# Reshaping a minibinder against a Rhodobacterales peptidase S1

The binder covers a surface of strands and loops on peptidase S1 from Rhodobacterales, where aromatic side chains lie among polar and charged groups. Every structure and binding effect described here is a model prediction, not an experimental finding.

Target sequence: MRSVVAAGLALGFCGGAASACPDYMQSGPGGKISGMQIAGGLAYDVQAGGGNDIRKCPNVVPATDVGAGYFTSRPDFTFDMSGMAGRRLAVSVVSACDAALLINTASATWYYDDDDNGNLDPRITLSRPADGYIDIWIGTYDGDVCDAQLQLRTY

Starting binder: DLEEDIKDFIKEVEKYIESDEFKNLSPEQRQFFKVFKEVFIKFLARYIEALKSGEYEKLKKEFQEEFRNIKIFFSKLKNMNESDEVQ

Computed backbone of the complex, before any changes:
């Protein structure tokens, strides 16, 4: 349980008492969803936020630069996706606050965003989403808690 | 039932270990598989002890959730070389 476990469990180490970084070895609510079901758009209410500053999380290594954001350790959602071949997936968040979006895909790849949805709302688009589990966290830039809506859409 | 599901999963993992895919894991994937194995072995030890001590029924939901998480982790590990491509 050393370098990789520490990265994977990120130092859930706050004396063993506090939650650590986003951890895809945990899972959130969600079920099976298919590319066809997502094509019409799916939306889920959520409270954005969490206690973990992503900038202090060595286990979270997004393909893009990591911005600010406070997230829970446990995903807000975990979906089992099927029928995604030939489709694009847009994951976006609508909120009244400065939300941030973090995902870990079926290939265990991290993606992060805080401003690509045209109105400063987060959006991540995957051009080749794989079937399998996707974990989704909705955080906040400043560590506040606010109401948000997760939106999934395939193209 | 959880016991039967665990037995089926062990067979699935054993089959994966014998596969060409497993033989060709990247160093990072090998390290993640090592983590997976340690987590799963510790889970099994706790599960067996809960059965022996009579505590399992009290903790059943927690064991079921933990096992689901272990299966999800294994699924991601197997797919780590695939690309999602970002727009």
């Amino acid at each position: 349980m050393r370098s990789v476990v520490a990265a994977g469990l990120a130092l859930g180490f706050c004396g063993g008492a506090a939650s650590a970084c986003p951890d895809y070895m945990q899972s959130g609510p969600g079920g099976k969803i298919s590319g066809m079901q997502i094509a019409g758009g799916l939306a889920y209410d959520v409270q954005a936020g969490g206690g973990n500053d992503i900038r202090k999380c060595p286990n979270v290594v997004p393909a893009t630069d990591v911005g600010a954001g406070y997230f829970t350790s446990r995903p807000d959602f975990t979906f089992d996706m099927s029928g995604m071949a030939g489709r694009r997936l847009a994951v976006s968040v609508v909120s009244a606050c400065d939300a941030a979006l973090l995902i870990n895909t079926a290939s265990a790849t991290w993606y992060y965003d805080d401003d690509d949805n045209g109105n400063l709302d987060p959006r991540i688009t995957l051009s080749r989403p794989a079937d399998g589990y996707i974990d989704i966290w909705i955080g906040t830039y400043d560590g506040d808690v606010c109401d948000a809506q997760l939106q999934l859409r395939t193209y | 039932d959880l016991e039967e599901d665990i037995k089926d999963f062990i067979k699935e993992v054993e089959k994966y270990i014998e596969s060409d895919e497993f033989k060709n894991l990247s160093p990072e994937q090998r390290q993640f598989f090592k983590v997976f194995k340690e987590v799963f072995i510790k889970f099994l030890a706790r599960y067996i002890e809960a059965l022996k001590s009579g505590e399992y029924e009290k903790l059943k939901k927690e064991f079921q959730e933990e096992f689901r998480n272990i299966k999800i982790f294994f699924s991601k590990l197997k797919n780590m070389n695939e690309s999602d491509e970002v727009q």

The binder's fourth helix lies across target Tyr24 to Ser27, Arg74 and Tyr133, and its tail runs beside target Thr125 to Arg128. Each trial mutates the parent sequence, meaning the best design so far. Residues belong to the binder unless identified as the target's.

## Trial 1: R68K+N69D

In helix 4, Arg68 and Asn69 hydrogen-bond to target Ser27, and Asn69 also touches target Met25 and Gln26. The binder bearing R68K+N69D is predicted to engage the target less tightly than the parent sequence does. Asp69 gains a salt bridge with target Arg74, but Lys68 only grazes the target, and its lost hydrogen bond may outweigh that gain.

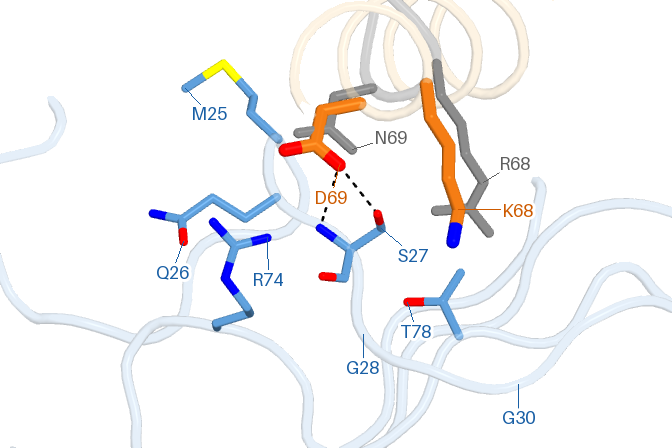
R68K and N69D near target Ser27 and Arg74, with old side chains gray, new ones orange and target residues blue. Each close-up shows one of several predicted models, with close polar atoms joined by dashes; the text goes by what most predictions agree on, which may be fewer bonds.

## Trial 2: N69P+F73L+S75Q+M80Q

Alongside Asn69, Phe73 rests against target Tyr24 and Met25, Ser75 meets target Tyr133, and Met80 brushes target Ser107 and Ala108. Following these mutations, the modelled complex is far less stable. No reliable pose emerges; proline, which disrupts helical hydrogen bonding, is one suspect.

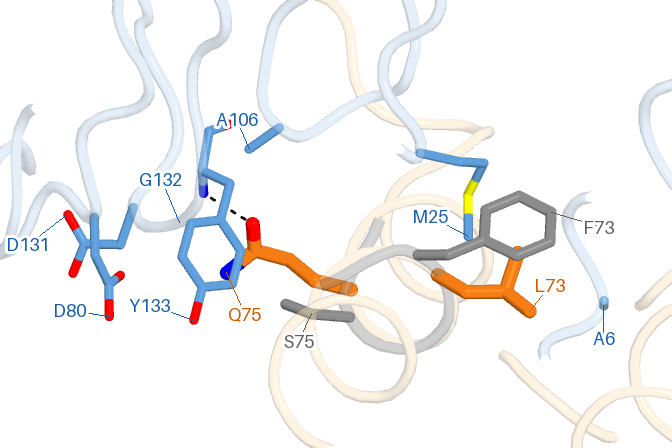
S75Q and F73L with target Met25 and Tyr133.

## Trial 3: N69Y+Q87H

Asn69 bonds to target Ser27, while the terminal Gln87 bonds to target Arg88 and the Thr125 backbone. N69Y+Q87H is predicted to strongly disfavor complex formation. The binder cannot be placed reliably, perhaps because tyrosine crowds a site that accommodates a small polar residue.

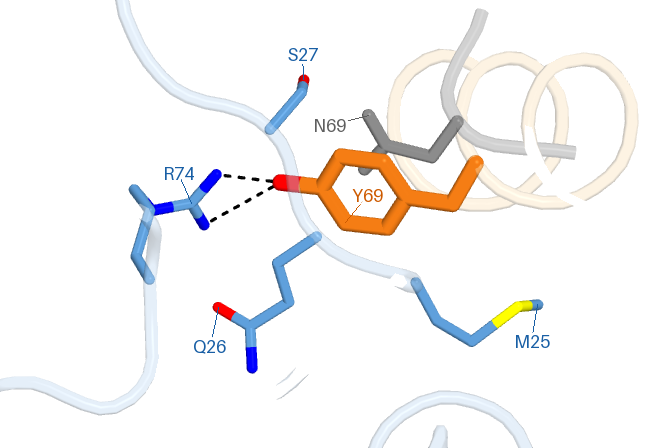
N69Y beside target Met25, Gln26, Ser27 and Arg74.

## Trial 4: K42L+F73E+M80L+E85D

Lys42 has no lasting partner, Phe73 and Met80 make nonpolar contacts, and Glu85 forms a salt bridge with target Arg128. This variant is expected to engage the target far less tightly. Its pose is uncertain, but Glu73 would plausibly put a charge against the nonpolar surfaces of target Tyr24 and Met25.

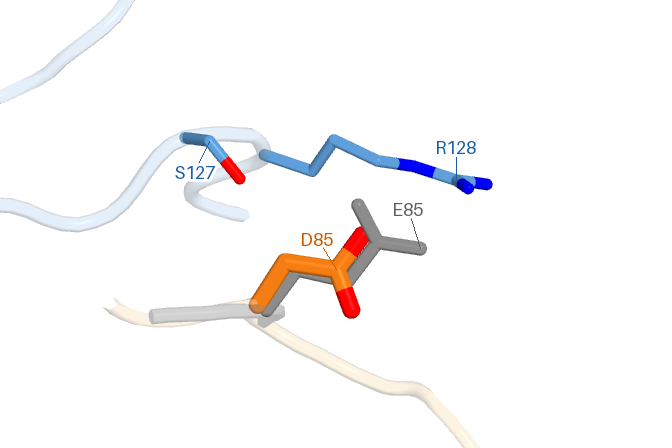
E85D near target Ser127 and Arg128.

## Trial 5: Q31F+E38W+I72D+K76F

Gln31 and Glu38 make no steady contact, and Ile72 leans on target Tyr133. Lys76 bonds to target Asn104 and Thr105 and pairs with target Asp135. After these changes, the computed complex is much less stable, with no dependable pose. Phenylalanine cannot supply lysine's polar bonds, and aspartate likely suits the tyrosine ring poorly.

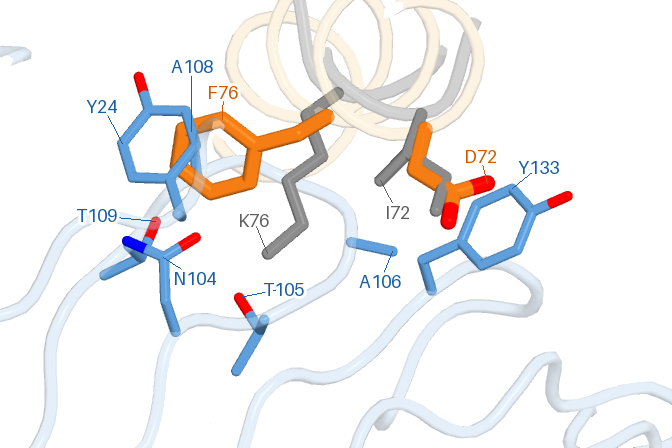
K76F and I72D overlaid on the parent's pose, near target Asn104, Thr105 and Tyr133.

## Trial 6: V35K+N69P

Val35 in helix 3 has no steady partner, whereas Asn69 bonds to target Ser27. V35K+N69P is predicted to disfavor complex formation. The binder shifts, Lys35 finds no partner, and Pro69 retains only the contact with target Gln26. The lost hydrogen bond and a strained helix are likely costs.

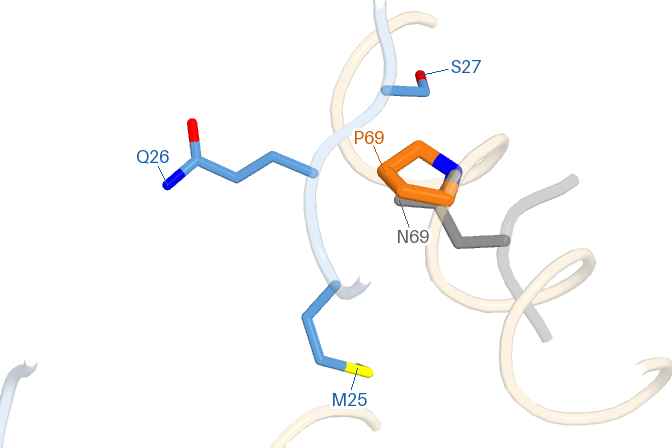
N69P beside target Met25, Gln26 and Ser27.

## Trial 7: R68E+I72L+E85R+Q87M

Arg68 and Ile72 contact target Ser27 and Tyr133, respectively, while Glu85 and Gln87 link the tail to target Arg128 and Arg88. Predicted engagement is far weaker than for the parent sequence. Without a credible pose the cause stays open, although Arg85 would replace attraction to target Arg128 with repulsion.

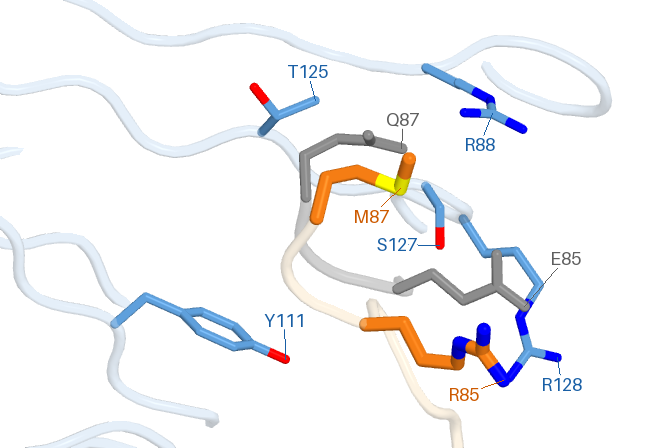
E85R and Q87M near target Arg88, Thr125 and Arg128.

## Trial 8: V39R+F73L

Val39 and Phe73 both touch target Met25, and Phe73 also meets target Tyr24. Following V39R+F73L, the modelled complex is about equally stable. Leu73 keeps both contacts, suggesting that an aromatic ring is dispensable here. Arg39 adds a hydrogen bond to the target Met25 backbone, while Glu85 loses its salt bridge, so gains and losses may cancel.

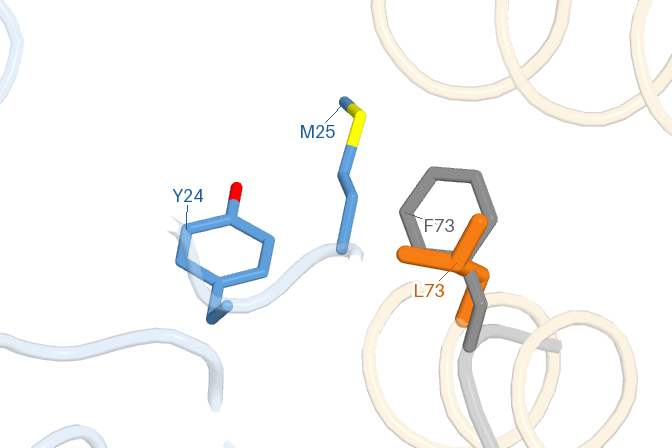
F73L against target Tyr24 and Met25.

## Trial 9: V39K+E65Q+E66Q+N69D

Val39 touches target Met25, Glu65 pairs with target Arg74, Glu66 has no steady partner, and Asn69 bonds to target Ser27. The combination is predicted to favor complex formation and becomes the parent sequence.

In a shifted pose, Asp69 takes over the salt bridge, Gln65 and Asp69 bond to target Ser27, and Arg68 reaches the target Gly30 backbone. Lys39 only skims target Met25, and Gln66 stays free. N69D also appeared in trial 1, so its context seems to matter: keeping Arg68 and neutralizing nearby acids may both help.

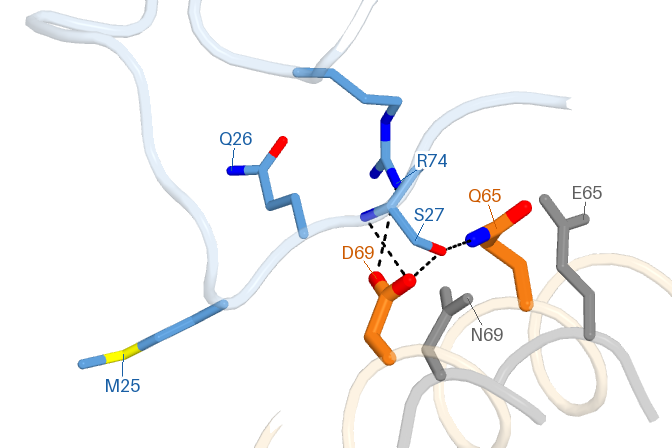
N69D and E65Q near target Ser27 and Arg74.

## Trial 10: L59N+R68H+K76T+V86S

Leu59 makes no steady contact. Arg68 now bonds to the backbone of target Gly28, Gly30 and Thr78, Lys76 pairs with target Asp135, and Val86 shares a backbone bond with target Ser127. The variant is predicted to bind far less tightly than the new parent sequence. No pose is trustworthy, but histidine and threonine probably lack the reach and charge of the residues they replace.

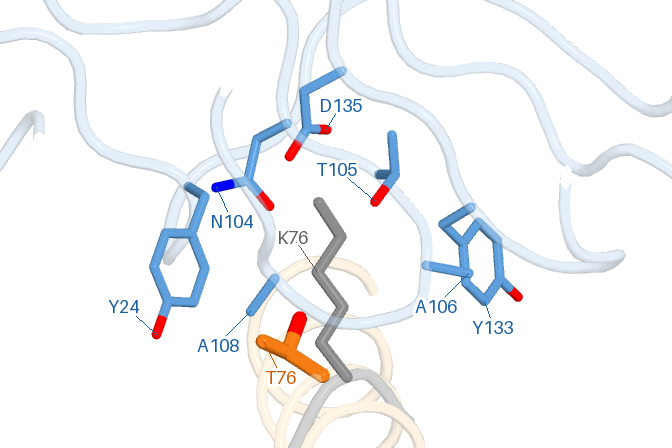
K76T overlaid on the parent's pose, near target Asn104, Thr105 and Asp135.

## Trial 11: L59P+S75N

Both positions lie in helix 4, where Leu59 has no target partner and Ser75 touches target Tyr133. Following L59P+S75N, the computed complex is less stable. Asn75 keeps that contact, but the binder moves and Gln65, Arg68 and Lys76 trade or lose hydrogen bonds. Proline may distort the helix that positions them.

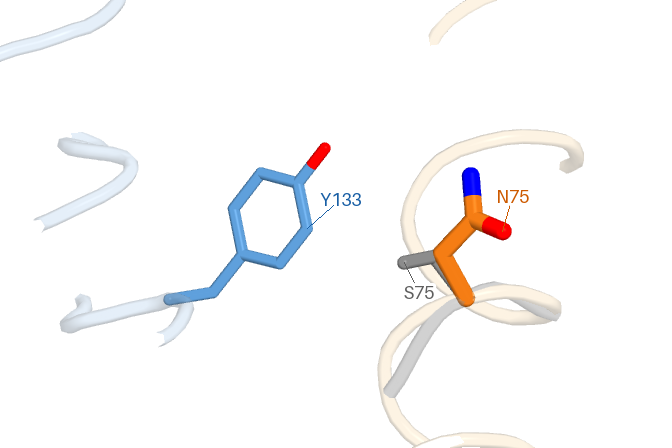
S75N beside target Tyr133, with the old binder overlaid on the new pose.

## Trial 12: R68K+M80L+E85R+V86I

Arg68 bonds around target Gly28, and Met80 lies against target Tyr24 and Ala108. Glu85 bonds to target Thr105, and Val86 to target Ser127. These mutations are expected to strongly disfavor complex formation. The pose changes: Lys68 hardly reaches the target, Leu80 moves to target Ser107, Arg85 makes only a backbone bond, and Ile86 disengages. As in trial 1, lysine seems unable to replace arginine's branched hydrogen-bonding tip.

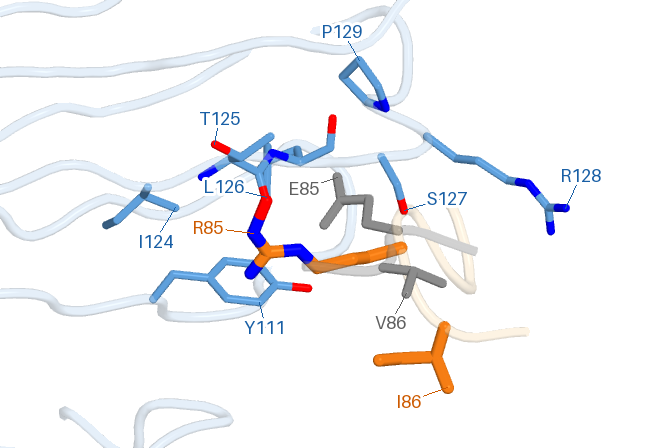
E85R and V86I near target Tyr111, Ser127 and Arg128.

## Trial 13: F32Y+D69Y+N79D+E85D

Phe32 touches target Met25, Asp69 pairs with target Arg74, Asn79 brushes target Ala106 and Ser107, and Glu85 bonds to target Thr105. This binder is predicted to engage far less tightly, and its placement is unresolved. Tyr69 would forfeit the salt bridge and may be too bulky, echoing trial 3.

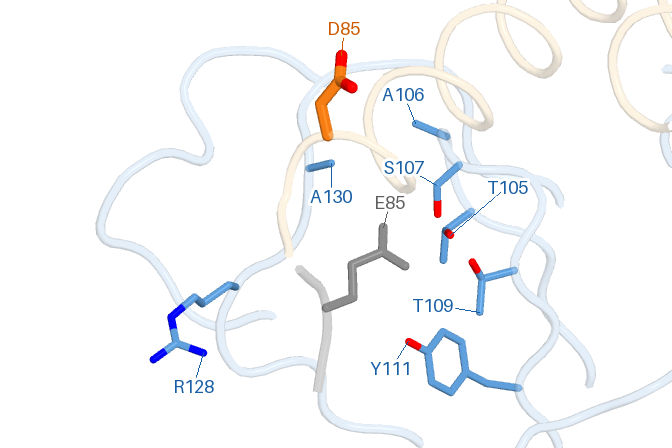
E85D overlaid on the parent's pose, near target Thr105, Tyr111 and Arg128.

## Trial 14: E49S+Q65E+D69G+V86Q

Glu49 has no steady partner, while Gln65, Asp69 and Val86 hydrogen-bond to target Ser27 or Ser127. With these mutations, the modelled complex is less stable. The binder shifts, leaving Ser49 and Gln86 without partners and Glu65 and Gly69 with only glancing contacts. Glu65 does not recover its earlier salt bridge, so losing the polar network around target Ser27 and Arg74 is a likely cause.

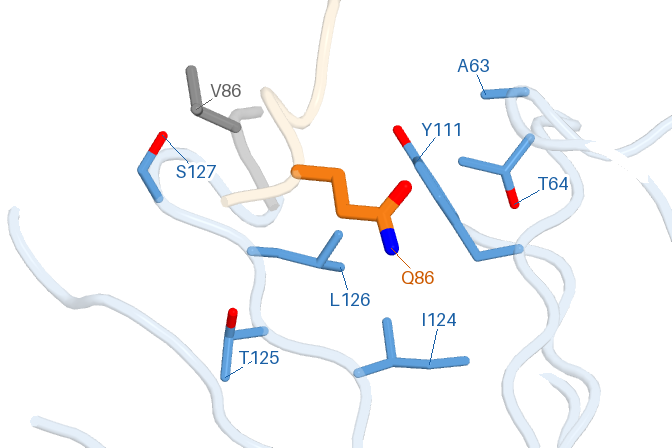
V86Q near target Tyr111, Thr125 and Ser127.

## Trial 15: R68M+I72F

Arg68 bonds to target Ser27 and nearby backbone groups, and Ile72 rests against target Tyr133. R68M+I72F is predicted to strongly disfavor complex formation. No convincing pose is found. Methionine cannot donate arginine's hydrogen bonds, and phenylalanine may overfill its site, but the two effects cannot be separated.

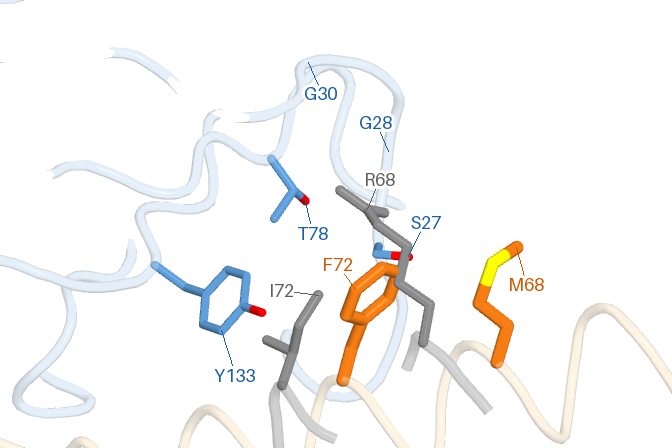
I72F and R68M near target Ser27, Gly28, Thr78 and Tyr133.

## Trial 16: F32M+I72V

Phe32 in helix 3 touches target Met25, and Ile72 touches target Tyr133. The binder bearing F32M+I72V is predicted to engage the target more tightly and becomes the parent sequence. Met32 makes only light contact, while Val72 meets both target Thr78 and Tyr133. Gln65 gains contacts with target Arg74 and the Ser27 backbone, though Asp84 loses a salt bridge. The smaller valine may let the helix settle closer, but neither mutation is tested alone.

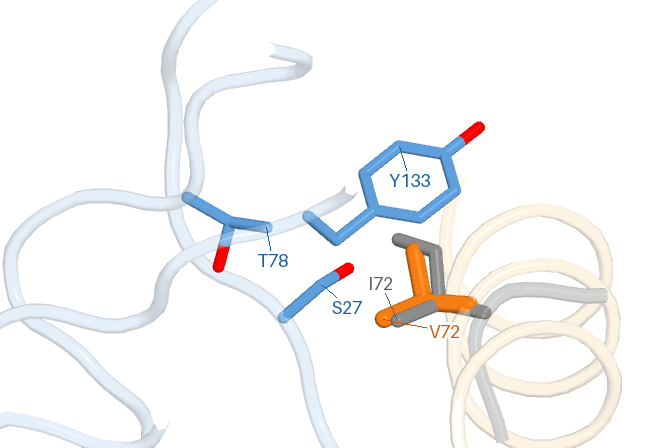
I72V near target Ser27, Thr78 and Tyr133.

## Trial 17: D69S+K76R+N79L+E82I

Asp69 and Lys76 form salt bridges with target Arg74 and Asp135, respectively. Asn79 skims target Ala106 and Ser107, and the Glu82 backbone bonds to that serine. Following these mutations, the computed complex is far less stable and has no reliable pose. Serine removes a charge, and arginine may not fit where lysine does.

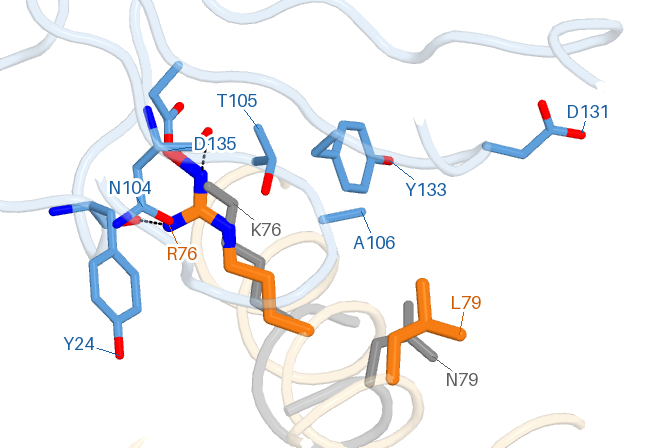
K76R and N79L near target Asn104, Ala106, Tyr133 and Asp135.

## The resulting design

The best design carries F32M+V39K+E65Q+E66Q+I72V together with N69D, all from trials 9 and 16. It is predicted to bind far better than the starting binder, with a confidently modelled interface.

Final binder: DLEEDIKDFIKEVEKYIESDEFKNLSPEQRQMFKVFKEKFIKFLARYIEALKSGEYEKLKKEFQQQFRDIKVFFSKLKNMNESDEVQ

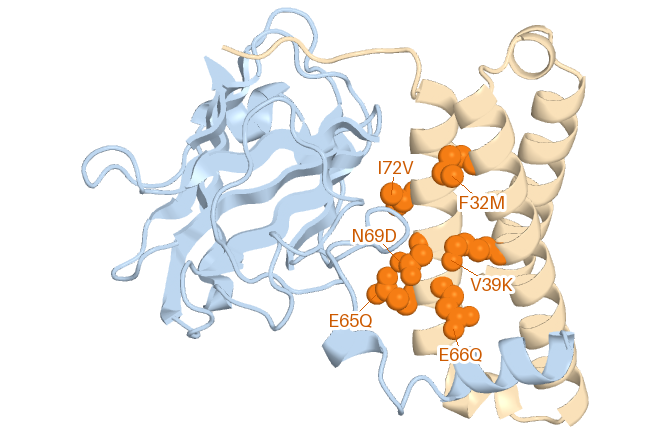
The final complex, with the target pale blue, the binder pale orange and side chains that differ from the start as orange spheres.

## What this target wants

The predictions favor a helix 4 that combines polar anchors with nonpolar contacts. Neutral Gln65 and short, acidic Asp69 suit target Ser27 and Arg74. Arg68 supplies hydrogen bonds to the target backbone at Gly28, Gly30 and Thr78, and Lys76 reaches target Asn104, Thr105 and Asp135.

Between these anchors, the predictions favor a compact hydrophobe such as valine at 72, against target Thr78 and Tyr133. Position 73 takes a larger one against target Tyr24 and Met25, with leucine apparently tolerated in place of phenylalanine. Beyond the helix, Met80 covers target Tyr24 and Ala108, and Asp84 to Gln87 hold the tail against target Thr105, Tyr111 and the stretch from Thr125 to Arg128.

Predicted binding is poorer whenever Arg68, Lys76 or Glu85 is replaced, proline enters helix 4, tyrosine occupies 69, or an acid occupies 72 or 73. These choices are best avoided, although each is tested only alongside other mutations and its individual cost remains an inference.